A site made of long helices poses an awkward chemical problem: its hydrophobic side chains lie in narrow strips among charged ones, so a partner must cover the former without stranding the latter. The target here is a meiosis-specific ASY3-like coiled-coil domain-containing protein from Pentapetalae, and the binder is a 71-residue minibinder with two helices. All structures and outcomes are computed, and none has been measured in an experiment.

The target sequence is: MPTTVKSSAKKRVSESEASKPEKLKRDAIEDDFDAALSDDIKGIVSALQLIREKAQKDGQKKNDETISSVASEIKSKLDELKTKIEKERQSLAKALSKSSKECENLLKNETAKFQSIYENFCKEKSEHLQALKETISKHEEEKERLFIRYEQLSKLQHFLHPFQ

The binder starts as: MSDIIEELLKAIQEFEEFFQSSRASRKSAPGASRSDAAVVRLAMLDTVLEKADYIKDLIDLLEDGSSNSNS

Round 1 makes four edits to the starting binder, I5R, F15Y, R41Y and L42Q, and the modelled interaction becomes far weaker. No reliable pose emerges, so only the old contacts can be read. In the binder's first helix, Ile5 lies against the target's Arg52 and Phe15 against its Ile41. In the second, Arg41 forms salt bridges with target Glu30 and Asp34, while Leu42 rests on target Arg89, Leu92 and Ala93. Lost charge pairing and added polarity at packed positions could both contribute. The edits are dropped.

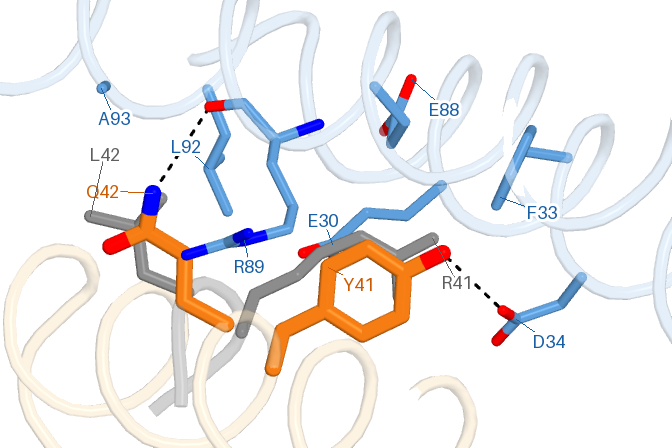
R41Y and L42Q near target Glu30, Asp34, Arg89 and Leu92, with old side chains gray, new ones orange and target residues blue. These views use one predicted model apiece and draw its polar contacts as dashes; the text goes by what most predictions agree on, which may be fewer bonds.

Round 2 combines F19Y, K56E, L62F and E63L, leaving the modelled interaction about the same. Binder Tyr19 gains hydrogen bonds to target Asp34 but gives up packing on Ser38 and Ile41. Glu56 pairs with target Lys82 and faces the like charge of Asp79, reversing the situation of Lys56. Phe62 reaches target Ile67, while Leu63 forfeits a salt bridge to target Lys75. These exchanges may cancel, and the starting design stays.

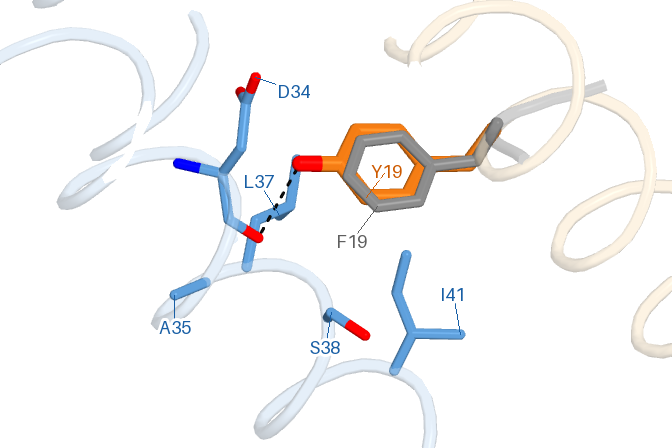
F19Y beside target Asp34, Leu37, Ser38 and Ile41.

In round 3, A38M strengthens the modelled interaction. Ala38, in the binder's second helix, only grazes target Leu92 and Leu96. Methionine packs against both and against Ala95, and the neighbouring binder Val39 now meets Leu96 too. A longer, flexible nonpolar side chain apparently covers a hydrophobic patch that alanine leaves exposed. This becomes the best design so far.

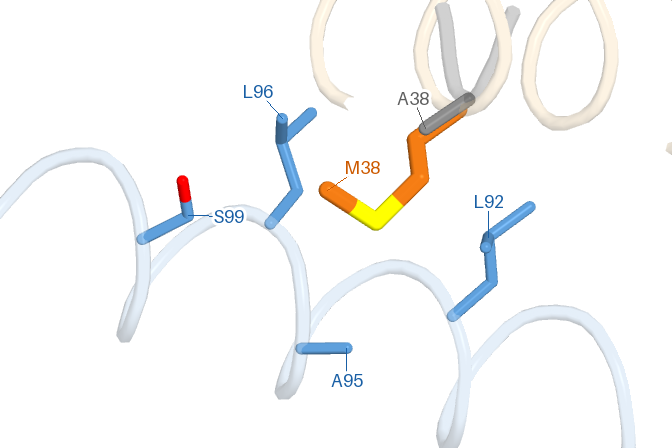
A38M with target Leu92, Ala95, Leu96 and Ser99.

Round 4 adds I5N, F19M, V48Y and L49M, with no appreciable change in the modelled interaction. Binder Tyr48 extends to target Leu37 and hydrogen-bonds to Asp34, and Met49 adds contact with target Glu86. However, Asn5 largely withdraws from target Ile51 and Arg52, Met19 covers less than phenylalanine, and the first helix loses other contacts with target Leu48 and Arg52. Gains in one region plausibly offset losses in another, and none of the edits is kept.

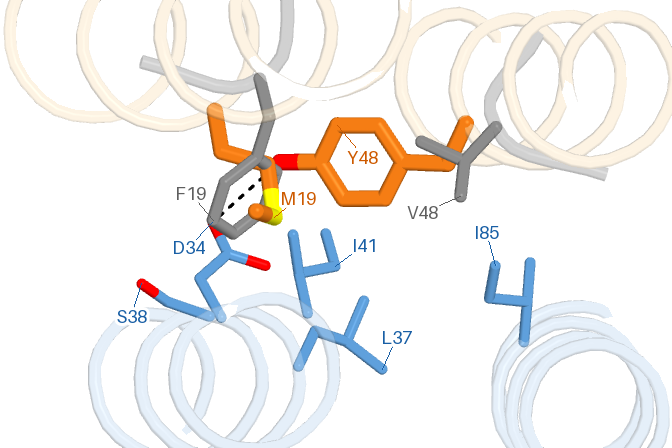
F19M and V48Y among target Asp34, Leu37, Ser38, Ile41 and Ile85.

With D46W in round 5, the modelled interaction weakens. Asp46, in the binder's second helix, forms a salt bridge with target Arg89, whereas tryptophan hardly reaches that residue. The cost could come from the lost charge pair, from accommodating a bulky ring, or from both. Aspartate is retained.

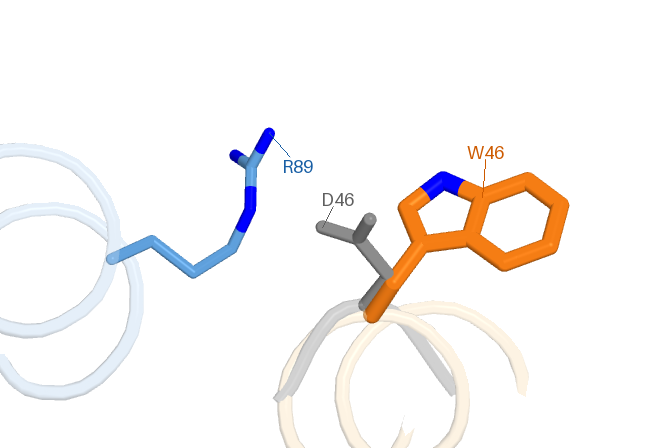
D46W next to target Arg89.

Round 6 introduces A52L, and the modelled interaction gets stronger. The local contacts do not readily explain this: binder Ala52 packs on target Lys82, while leucine only brushes Leu78, Leu81, Lys82 and Ile85. Elsewhere, binder Ile12 gains contact with target Ile41, Lys56 with target Lys75, and Glu63 with the backbone of target Ser72, although binder Phe15 and Phe19 lose some packing. The larger side chain may reseat the helices a little. Leu52 joins Met38 in the best design so far.

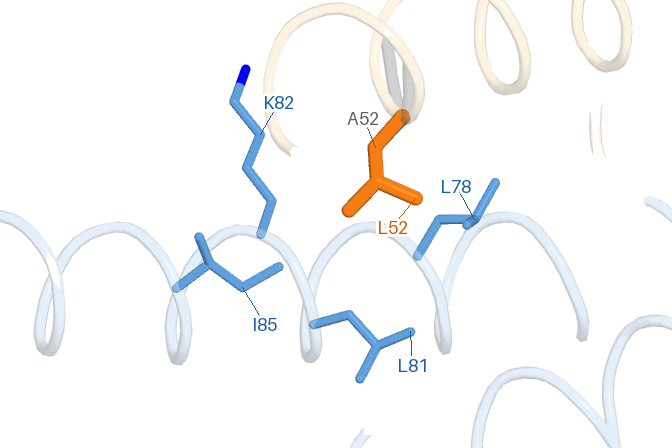
A52L among target Leu78, Leu81, Lys82 and Ile85.

Round 7 brings M1Y, R23Q, R41L and D60W, which weaken the modelled interaction greatly. The complex has no trustworthy pose. Before the edits, binder Met1 rests on target Ile67, Arg23 rests on target Asp34, and Asp60 pairs with target Lys75. As in round 1, binder Arg41 is replaced, removing its salt bridges to target Glu30 and Asp34. That shared change makes Arg41 a suspect, although neither round isolates it. The set is discarded.

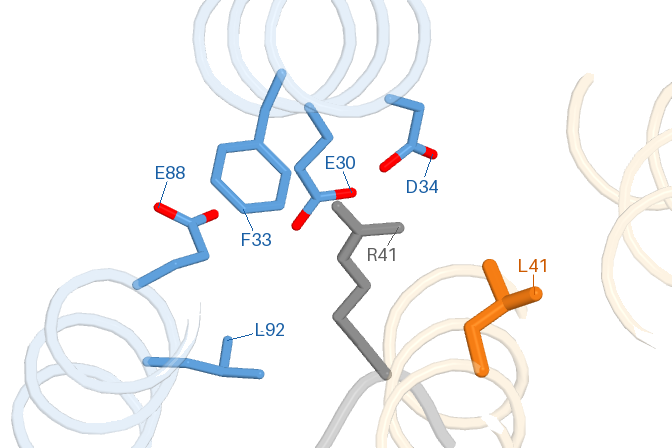
R41L, laid onto the earlier design's pose, with target Glu30, Phe33, Asp34, Glu88 and Leu92.

The edit in round 8 is E6D, and the modelled interaction holds steady. Both acids form a salt bridge from the binder's first helix to target Arg52, suggesting that the flexible arginine accommodates either length. Glu6 stays.

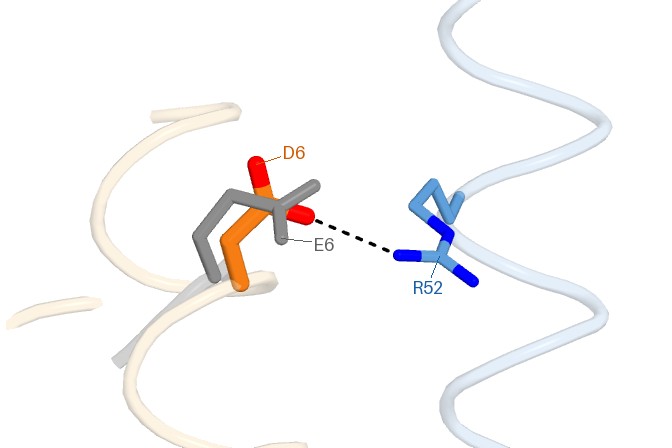
E6D opposite target Arg52.

Round 9 applies I12V, D53Q, S66V and S69R, giving a stronger modelled interaction. Binder Val12 packs on target Val45 and Leu48, where isoleucine met Ile41 and Val45. Gln53 exchanges a salt bridge with target Lys82 for a hydrogen bond. Near the end of the second helix, Val66 keeps the contact that serine had with target Asp64, and Arg69 forms a salt bridge to that same aspartate, where Ser69 had no lasting contact. Binder Leu52 and Leu62 also settle onto target Lys82 and Ile51, respectively. The new charge pair is an attractive explanation, but the credit cannot be divided. All four edits enter the best design so far.

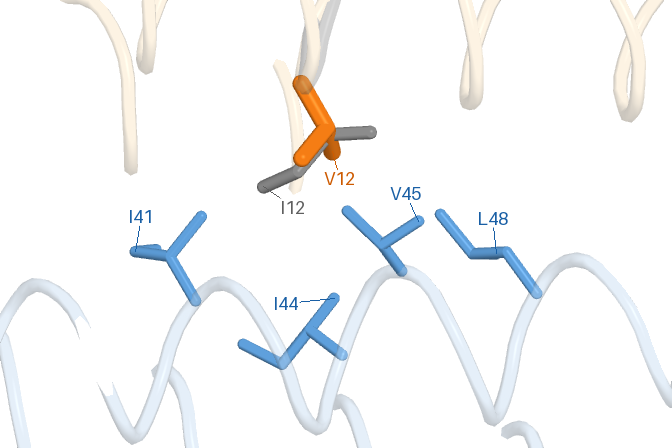
I12V with target Ile41, Ile44, Val45 and Leu48.

In round 10, D60K makes no real difference to the modelled interaction. Binder Asp60 pairs with target Lys75, while lysine finds no stable partner, and binder Glu63 loses its contacts with target Ala71 and Ser72. The bridge from position 60 thus seems dispensable, perhaps because Glu63 also pairs with Lys75. The edit is not adopted.

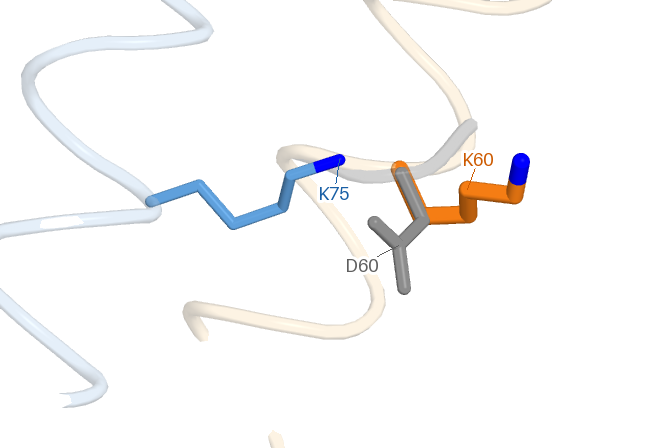
D60K near target Lys75.

Round 11 tries L9F, and the modelled interaction is essentially unchanged. Phenylalanine preserves the packing of binder Leu9 on target Leu48 and Arg52 and adds Gln49. Meanwhile binder Val12, Ile55 and Lys56 lose packing on target Val45, Leu78 and Lys75, respectively. The ring seems to redistribute contact rather than increase it, and Leu9 remains.

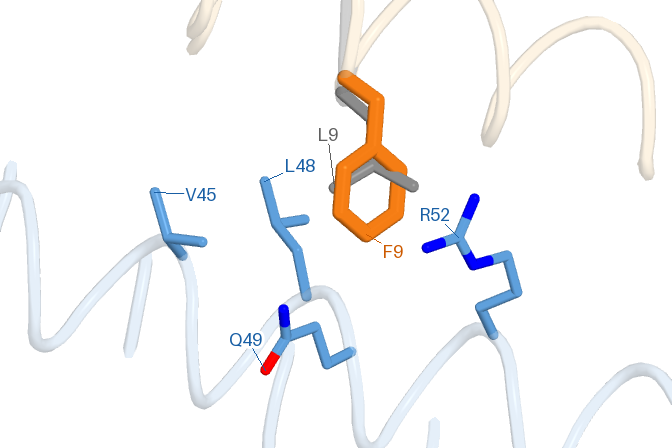
L9F alongside target Val45, Leu48, Gln49 and Arg52.

After D46Y in round 12, the modelled interaction is much as before. Binder Asp46 both packs and pairs with target Arg89, and tyrosine keeps no persistent target contact. Losing this salt bridge is therefore not necessarily costly. The weakening in round 5 may reflect tryptophan itself or the earlier background, which the contacts cannot distinguish. Asp46 is kept.

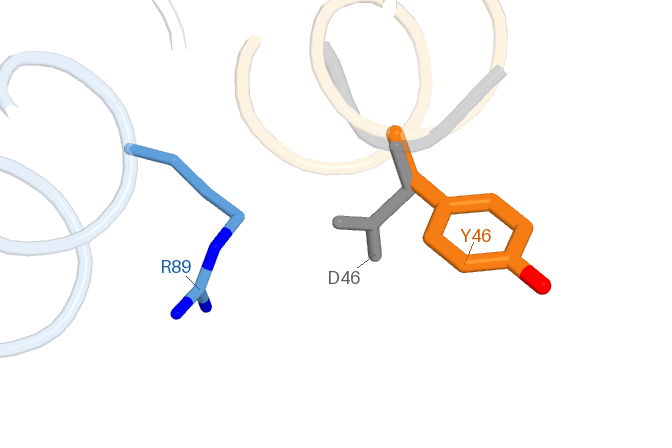
D46Y beside target Arg89.

Round 13 tests R23L, which neither strengthens nor weakens the modelled interaction noticeably. Leucine lies against target Asp34 as arginine does, although binder Phe19 loses contact with target Ser38. Binder Arg23 forms no salt bridge in this design, which may be why its charge is expendable. The best design so far is unaltered.

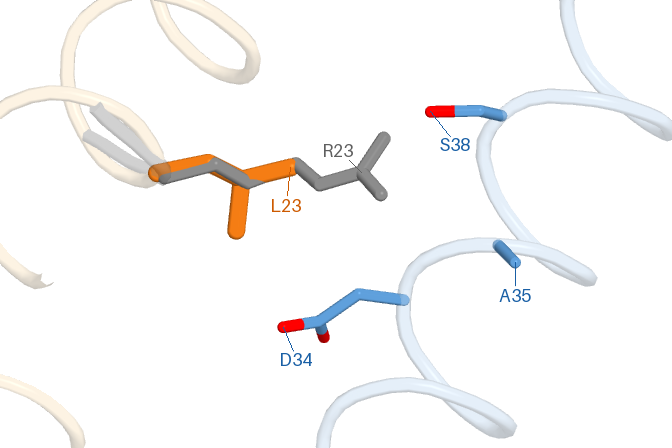
R23L with target Asp34, Ala35 and Ser38.

Round 14 groups M38R, L42R, D60E and L62M, and a weaker modelled interaction results. Binder Arg38 still packs on target Leu92 and Leu96, but loses Ala95 and approaches the positive Arg26 of the target. Binder Arg42 likewise sits near target Arg89 and retains packing only on Leu92. Glu60 scarcely reaches target Lys75, and Met62 moves from target Ile51 to Ile67 and Ala71. Placing cations on a hydrophobic patch flanked by arginines is a likely cause, though not an isolated one. These edits are set aside.

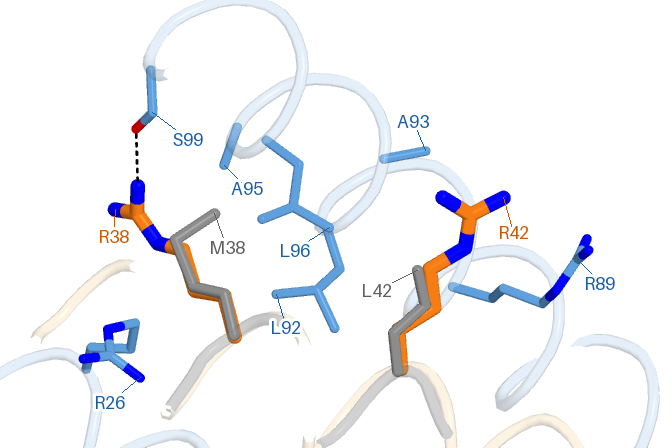
M38R and L42R near target Arg26, Arg89, Leu92, Ala95 and Leu96.

R34K, in round 15, leaves the modelled interaction at about the same strength. Binder Arg34 lies against target Arg26 despite their like charges. Lysine loses that packing and remains close to the same positive group, so the electrostatics probably change little. Arg34 stays.

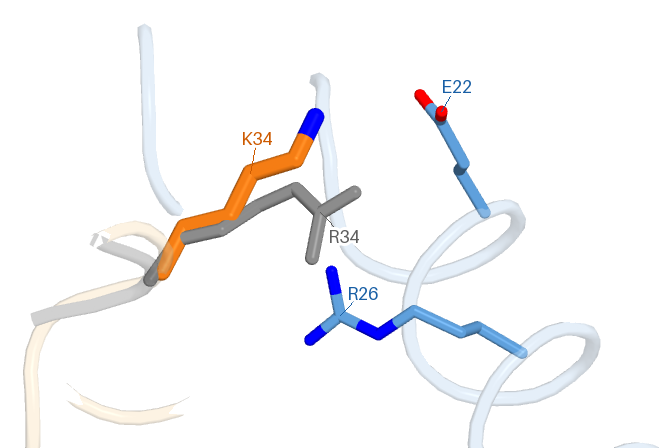
R34K with target Glu22 and Arg26.

Round 16 makes the edit F15L, without a clear shift in the modelled interaction. Leucine packs on target Ile41 as phenylalanine does, and binder Val12 picks up contact with target Ile44. Position 15 apparently does not need an aromatic ring. The edit is not carried forward.

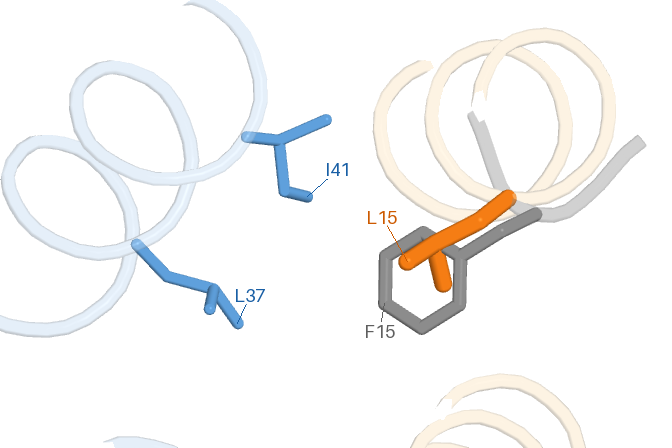
F15L against target Leu37 and Ile41.

The best design overall comes from round 9 and carries I12V, A38M, A52L, D53Q, S66V and S69R. Its modelled interaction is far stronger than that of the start, and its interface is predicted with confidence.

Its sequence is: MSDIIEELLKAVQEFEEFFQSSRASRKSAPGASRSDAMVVRLAMLDTVLEKLQYIKDLIDLLEDGVSNRNS

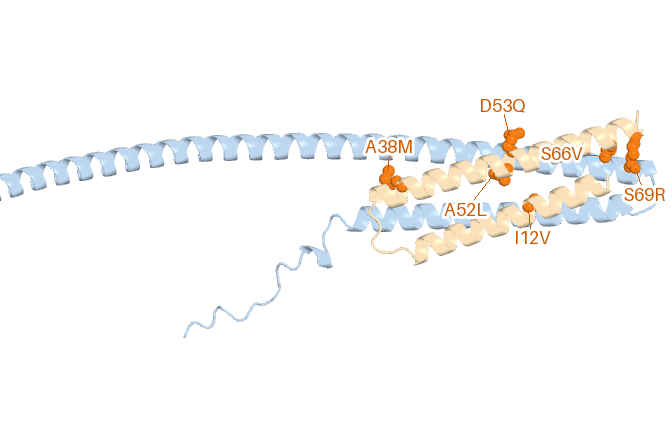
The whole final complex, with the target pale blue, the binder pale orange and side chains that differ from the start as orange spheres.

The predictions favor a binder that lays nonpolar side chains along both target helices. Binder positions 8, 9, 12, 15 and 19 cover the strip from target Leu37 to Leu48, with some latitude in size. Positions 42, 45, 49, 55 and 59 follow the strip from target Ala93 back to Ala71. The clearest individual gains come from enlarging small residues: methionine at binder position 38, against target Leu92, Ala95 and Leu96, and leucine at 52, beside target Lys82.

Around this core, the models favor keeping binder Arg26 and Arg41 opposite the target's acidic Glu30 and Asp34, and are consistent with a benefit from binder Arg69 opposite target Asp64, although none of these arginines is tested alone. The salt bridges from binder positions 46 and 60 appear optional. The predictions argue against tryptophan at binder position 46 and, less certainly, against replacing Arg41 or putting positive charge at 38 and 42, where the target offers hydrophobic surface bordered by its own arginines.